Tuning a helical minibinder against a Eubacteriales metal-binding protein

The starting design was a 76-residue helical minibinder aimed at a metal-binding protein from Eubacteriales.

Target sequence: MMKIEEIIFRERENFNIHEYAFLKPADVIFSDEVRMFCEKNGCGMHGTSWACPPATGSVAECRKLCNKYKNAFIFSSVTKLESSYDIKGWRTARITHEAITDKVVKIFRREFKNPLILSTEGCTVCKKCSYPDNPCRFPDRMYPATEGFGILVMQQASLCNMKYNNGPETVTYFSMVFF

Starting design: MEFIKKAVKKGISAEDLDDLYEEFLEEIEDMDEKEYAKYYNELQELAQDFQPTSDDEAVDIILYYLLVVLKYKISR

Predicted structure:
Amino acid sequence: MMKIEEIIFRERENFNIHEYAFLKPADVIFSDEVRMFCEKNGCGMHGTSWACPPATGSVAECRKLCNKYKNAFIFSSVTKLESSYDIKGWRTARITHEAITDKVVKIFRREFKNPLILSTEGCTVCKKCSYPDNPCRFPDRMYPATEGFGILVMQQASLCNMKYNNGPETVTYFSMVFF
Amino acid sequence: MEFIKKAVKKGISAEDLDDLYEEFLEEIEDMDEKEYAKYYNELQELAQDFQPTSDDEAVDIILYYLLVVLKYKISR
Repeated sequence: MMKIEEIIFRERENFNIHEYAFLKPADVIFSDEVRMFCEKNGCGMHGTSWACPPATGSVAECRKLCNKYKNAFIFSSVTKLESSYDIKGWRTARITHEAITDKVVKIFRREFKNPLILSTEGCTVCKKCSYPDNPCRFPDRMYPATEGFGILVMQQASLCNMKYNNGPETVTYFSMVFF
Repeated sequence: MEFIKKAVKKGISAEDLDDLYEEFLEEIEDMDEKEYAKYYNELQELAQDFQPTSDDEAVDIILYYLLVVLKYKISR
């Protein structure tokens, strides 16, 4: 059992990690169709930052990058909402998830050289992203979106015995680390 | 939502994904944040009843990305 597995097990409650798994990069589920949907810009984030396509490269390039690492780690957070229409709770949940991701990233960067960090819903570090005219101003805080890499997170969670949905009036977010 | 439920029951081919997604984008165009949250919950229930197999890969992919879009719309 790797040292990082022991550290994550010990710290999981302090970080408010709900569920997690370690896996091989070869077991990560990529989908070209997810990228096709992203390119239609239904979410509004395509071409708006260094964290989303096209800045992140093709799905083939993303898969190749992920497969350069020996191991992968996936984790989730769950936030309870006050009601099904708790929009403030949804926004707070996303911010809370990024704070958890930052804590996890700190551990992986201490233990490994140059891990690849993926989060969700693009980057919110700057009010206005320097993409495309200038390099990212805060590269150590910019996490590409897992969705933008073409990773099918719902199916990935199922494969890892993790729940994509954790019940009514909750929201679940995922992040991944390749190391 | 009824067009997605019908498509899931019938099965979705890879060729149908583009049209289904465009219909979805039209349906949500005028929704507000509370309507996005309601749609998300309904779609999530549909996704929980679905068991992915090799024959249902297109359904799994489209349901996932519809949920992704709704999360983005709600959280912003």

The binder's fourth helix ran along the target, setting Y64 against the target's L152, V153, M154 and Y164, and Y65 against its V34, F37 and C38. From helix 2, D18 and E22 formed salt bridges with the target's K40, while helix 3 reached the target's I87, W90 and R91.

All structures here were modeled, so every effect on binding is a prediction rather than a measurement. Each variant was built on and compared with the working design, the best one so far. Mutations always refer to the binder.

1. D18G+K34R+Y64W was a much poorer predicted binder than the start. Glycine, which also tends to weaken helices, gave up the salt bridge to the target's K40, and position 34 remained peripheral. W64 added contacts with the target's V34 and E147 and traded a hydrogen bond to the I151 backbone for one to Y164. The larger ring touched more, yet the combination was dropped.

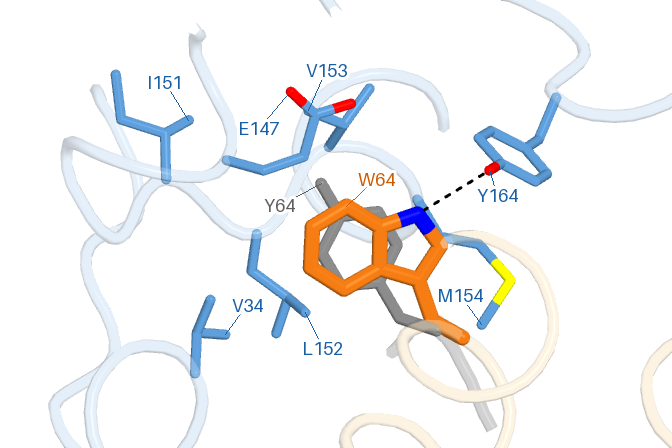
Y64W beside the target's I151, L152, M154 and Y164, with the old side chain gray, the new one orange and target residues blue. In every panel, a dashed line is a polar contact in that particular model; the text goes by what most predictions agree on, which may be fewer bonds.

2. L17I+D60G+K71I+I74A underperformed badly in silico. The model could not place it reliably, so only the old contacts offer clues. K71 and I74 had both rested against the target's W90, and K71 had hydrogen-bonded to its T172 backbone. Shortening both side chains may have undermined that patch, though a glycine within helix 4 is another suspect.

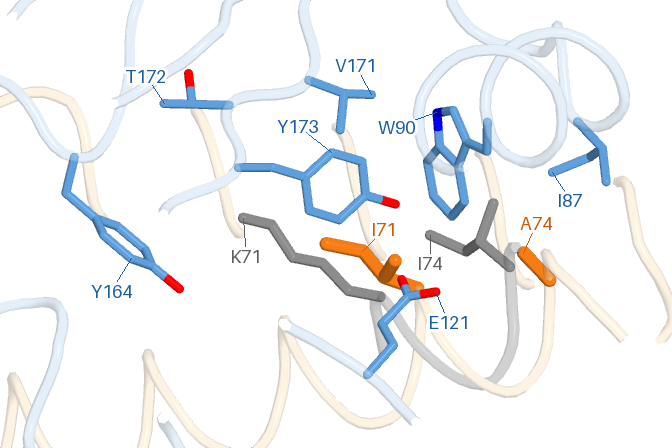
K71I and I74A with the target's W90, T172 and Y173.

3. D18E+Y72S outperformed the start in silico and became the working design. The longer glutamate kept the salt bridge and also lay against the target's M36 and K40, suggesting a more comfortable reach. S72 still touched the target's E121 but gave up tyrosine's contacts with C43 and M45 and its hydrogen bond to the E121 backbone. Nearby, binder K71 gained the target's Y173. Either mutation could have supplied the benefit.

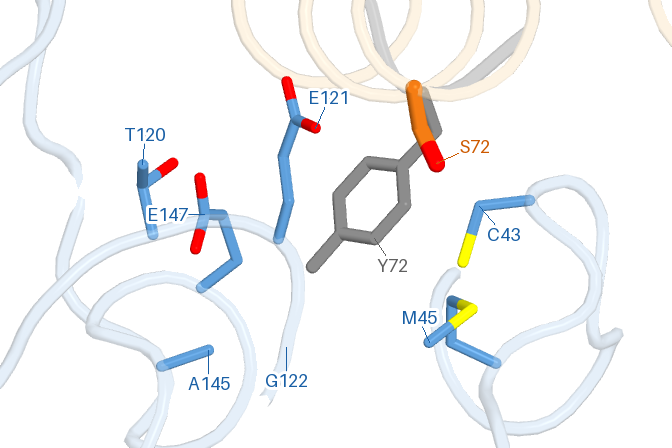
Y72S among the target's C43, M45 and E121.

4. Y65L+K73F was expected to hurt binding severely. Leucine still met the target's V34 and F37 but lost C38, including a backbone hydrogen bond that it has no hydroxyl to make. F73 leaned on the target's G42 and C43, replacing a hydrogen bond to the G42 backbone. These exposed backbone groups may prefer polar partners.

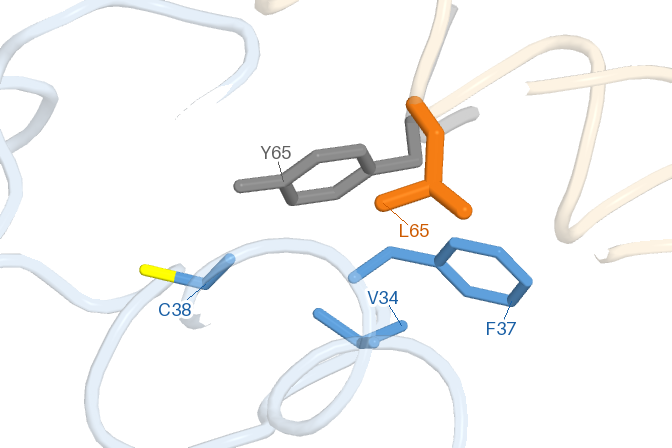
Y65L next to the target's V34, F37 and C38.

5. With E22L+L63F+Y64F+I74M, the design became a far poorer predicted binder, and its position on the target was uncertain. The mutations removed the acid that had paired with the target's K40 and the hydroxyl that had likely bonded to its I151 backbone. They also enlarged the marginal residue 63 and changed a neighbor of the target's W90. No single cause could be separated out.

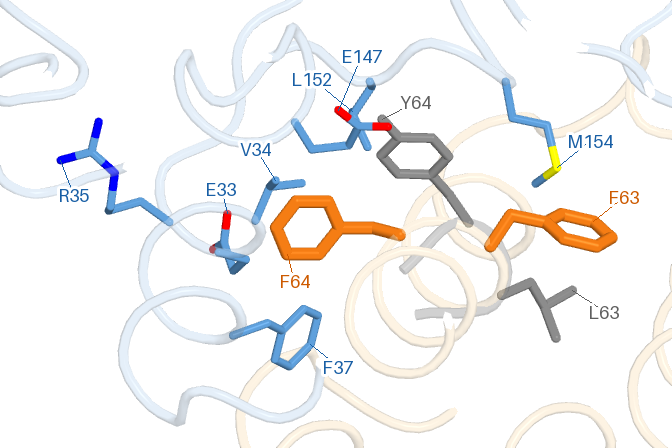
Y64F and L63F laid onto the earlier design's pose, near the target's V34, L152 and M154.

6. A37P+L67N fell far behind in silico, again without a trustworthy bound structure. A37 had touched the target's Y85, and L67 its Y164. Proline lacks the backbone NH that a helix needs and may have distorted helix 3, while asparagine is a poor substitute for leucine against an aromatic ring.

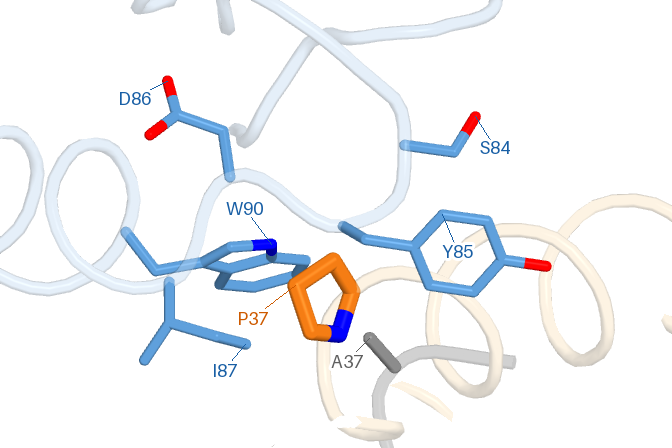
A37P laid onto the earlier design's pose, near the target's Y85, I87 and W90.

7. E57K+I61A+I62F+S75V was expected to help binding and became the working design. E57 had lacked a lasting partner, whereas K57 reached the target's I29 and S31 and hydrogen-bonded to the F30 backbone. A61 kept only the target's L152, while F62 maintained its position's contact with F37. V75 exchanged a hydrogen bond to the target's E121 for contact with W90 and R91. The new contacts plausibly outweighed the losses, which included backbone hydrogen bonds made by binder Y64 and Y65.

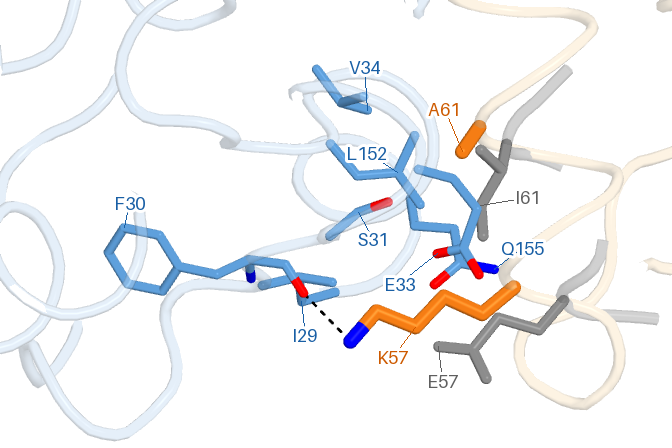
I61A and E57K facing the target's I29, F30, S31, E33 and L152.

8. D60N+V69T+R76M was a better predicted binder and took over as the working design. N60 preserved the hydrogen bond to the target's Q155, and T69 stayed against its G42. M76 rested on the target's C43 instead of bonding to that residue's backbone, and its own backbone bonded to R91. Binder K34, Q48 and Q51 gained the target's I87, N165 and M154, respectively, so a small shift in seating may have contributed.

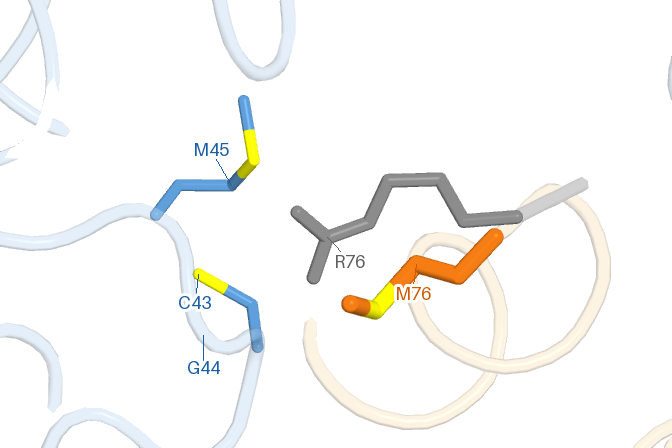
R76M beside the target's C43, G44 and M45.

9. E18A+Y40M+Y64F+I74L underperformed the working design in silico. M40 and L74 both stayed on the target's W90, and F64 retained all of tyrosine's neighbors while adding E147. The clearest loss was the salt bridge to the target's K40, which alanine cannot form. Helix 3 also loosened its hold on the target's N165, so position 18 may not have been solely responsible.

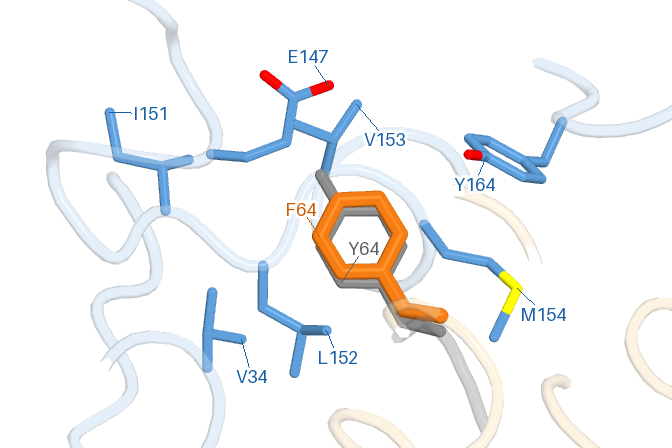
Y64F amid the target's V34, E147, L152, M154 and Y164.

10. N41L+Y64E+V75S was expected to hurt considerably. E64 hydrogen-bonded to the backbone of the target's V153 and M154 but lost V34 and Y164, leaving a charge in a largely nonpolar site. S75 returned to the target's E121 at the expense of W90 and R91, and L41 settled against its S84. The new polar bonds apparently did not repay the lost hydrophobic contact.

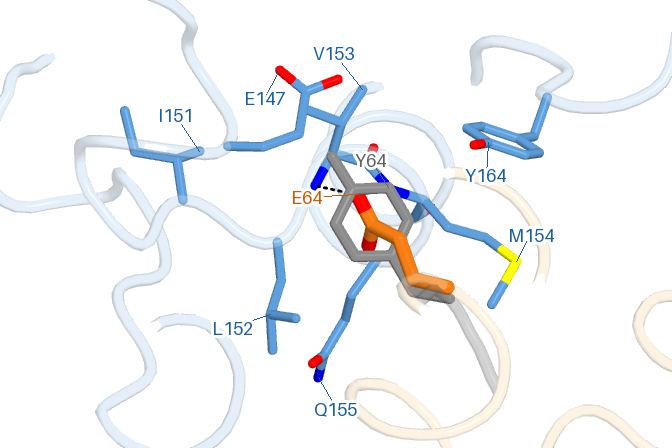
Y64E near the target's L152, V153, M154 and Y164.

11. D55K+Y64Q made a poorer predicted binder. K55 only grazed the target's Q155, making position 64 the likelier cause. Glutamine bonded to the backbone of the target's I151, V153 and M154 but, like glutamate, let go of V34 and Y164. Even without a charge, a polar side chain seemed unable to replace the ring.

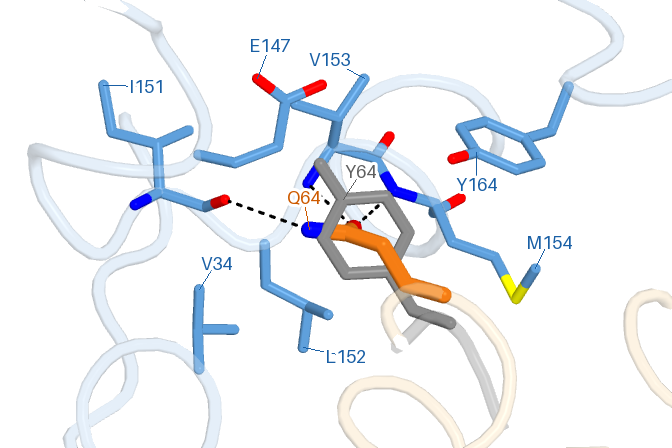
Y64Q with the target's I151, V153, M154 and Y164.

12. Y21F+N60L+Y64Q+V75P also lagged in silico. F21 kept its place on the target's F37 and K40, while L60 swapped the hydrogen bond to Q155 for contact with Q155 and L152. Q64 again missed the target's V34 and Y164, and P75 lost side-chain contact with W90 and R91. Binder K57 also slipped off the target's F30 and S31, leaving several possible causes.

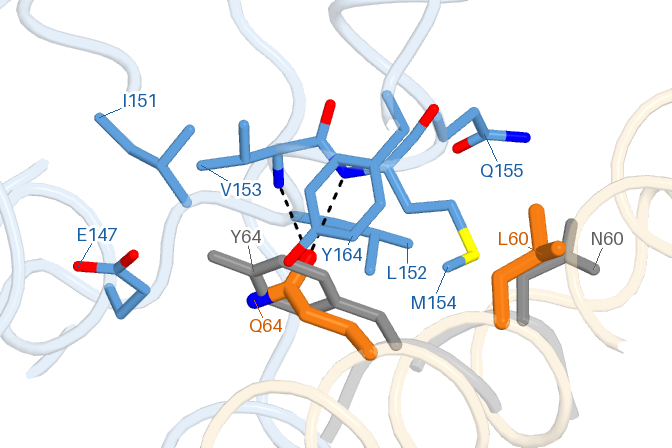
Y64Q and N60L near the target's L152, V153, M154 and Q155.

13. Y21T+S72R was expected to weaken binding. R72 looked productive, keeping the target's C43 while adding E121 and a salt bridge with E147. T21 still met the target's F37 and K40, but binder E18 and E22 lay less snugly against K40. The smaller threonine may have supported helix 2 less well, or position 72 may simply suit a small residue.

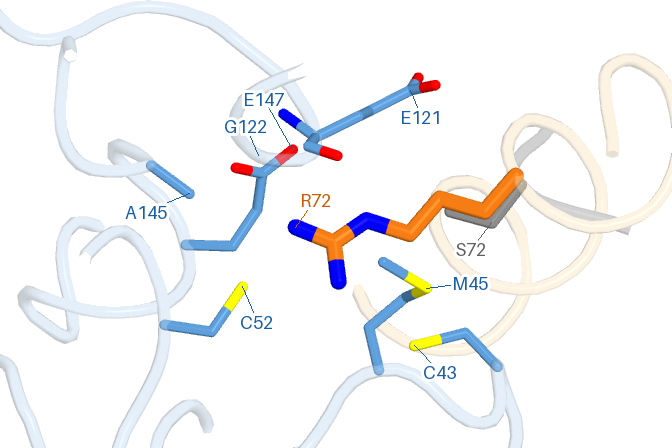
S72R among the target's C43, E121 and E147.

14. L25Y+L67I was a far poorer predicted binder. Y25 only brushed the target's G42, where leucine had sat closely, and I67 still touched its Y164. Binder E18, E22 and Q48 each lost some contact. These modest changes do not explain so large a drop, though tyrosine's bulk or isoleucine's branching could have strained the helical bundle.

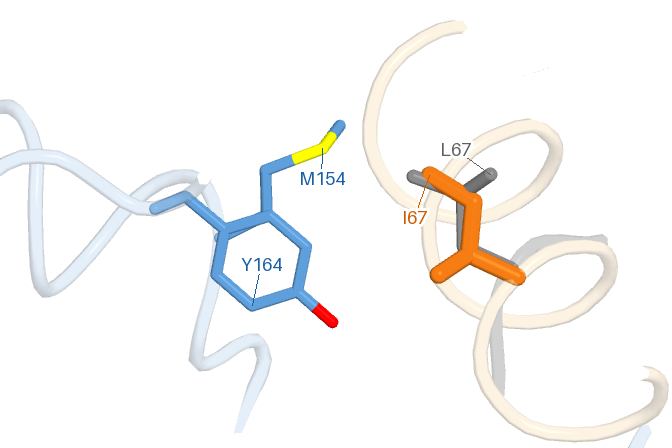
L67I beside the target's M154 and Y164.

15. E18A+Q51K+K57R+A61D underperformed in silico. A18 again forfeited the salt bridge to the target's K40, and K51 lost hold of its M154. R57 preserved the hydrogen bond to the target's F30 backbone. D61 bonded to the target's S31 but sat close to its E33, where the like charges probably repelled.

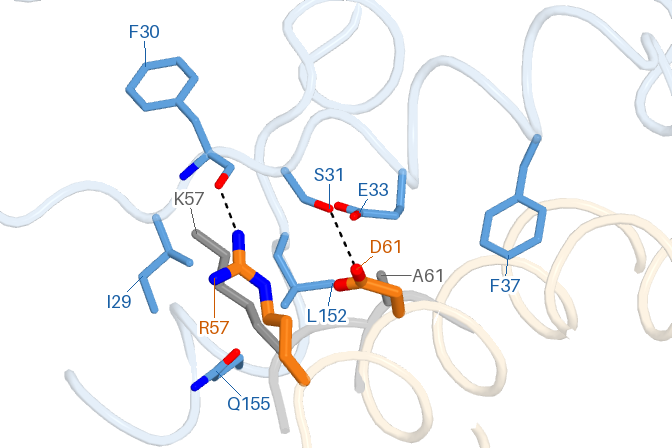
A61D and K57R near the target's F30, S31, E33 and L152.

The best design overall was variant 8, a far better predicted binder than the start, with a confidently modeled interface. It carried D18E+E57K+D60N+I61A+I62F+V69T+Y72S+S75V+R76M.

Final design: MEFIKKAVKKGISAEDLEDLYEEFLEEIEDMDEKEYAKYYNELQELAQDFQPTSDDKAVNAFLYYLLVTLKSKIVM

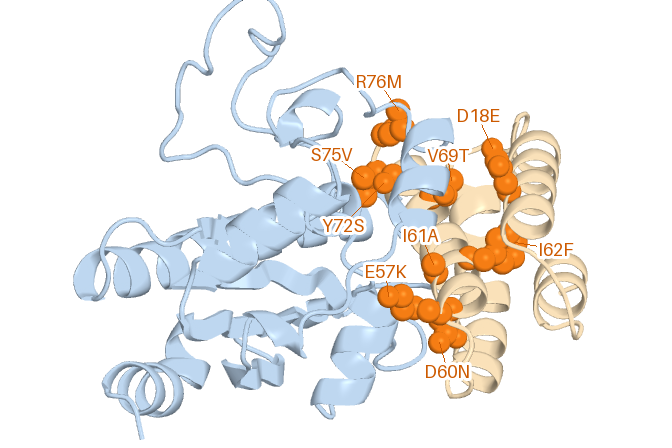
The final complex, with the target pale blue, the binder pale orange and side chains that differ from the start as orange spheres.

Because mutations always came in groups, the lessons for individual positions are inferences. The predictions favored a nonpolar center on helix 4: tyrosine at 64 against the target's V34, L152 to M154 and Y164, tyrosine at 65 and phenylalanine at 62 against its F37, and leucine at 67 against its Y164. Binder Y40, K71, I74 and V75 gathered around the target's W90.

At the edges, the predictions favored acids at 18 and 22 for the target's K40, with tyrosine at 21 alongside. They also favored lysines at 57 and 73 for the target's F30 and G42 backbones, and asparagine at 60 for its Q155. Small residues at 61 and 72 and methionine at 76 accompanied predicted gains.

The models argued against glycine or proline within helices, an acid at 61 near the target's E33, and giving up a salt bridge to its K40. The most consistent warning concerned position 64, where every variant replacing the tyrosine was a poorer predicted binder, even when the newcomer made additional hydrogen bonds.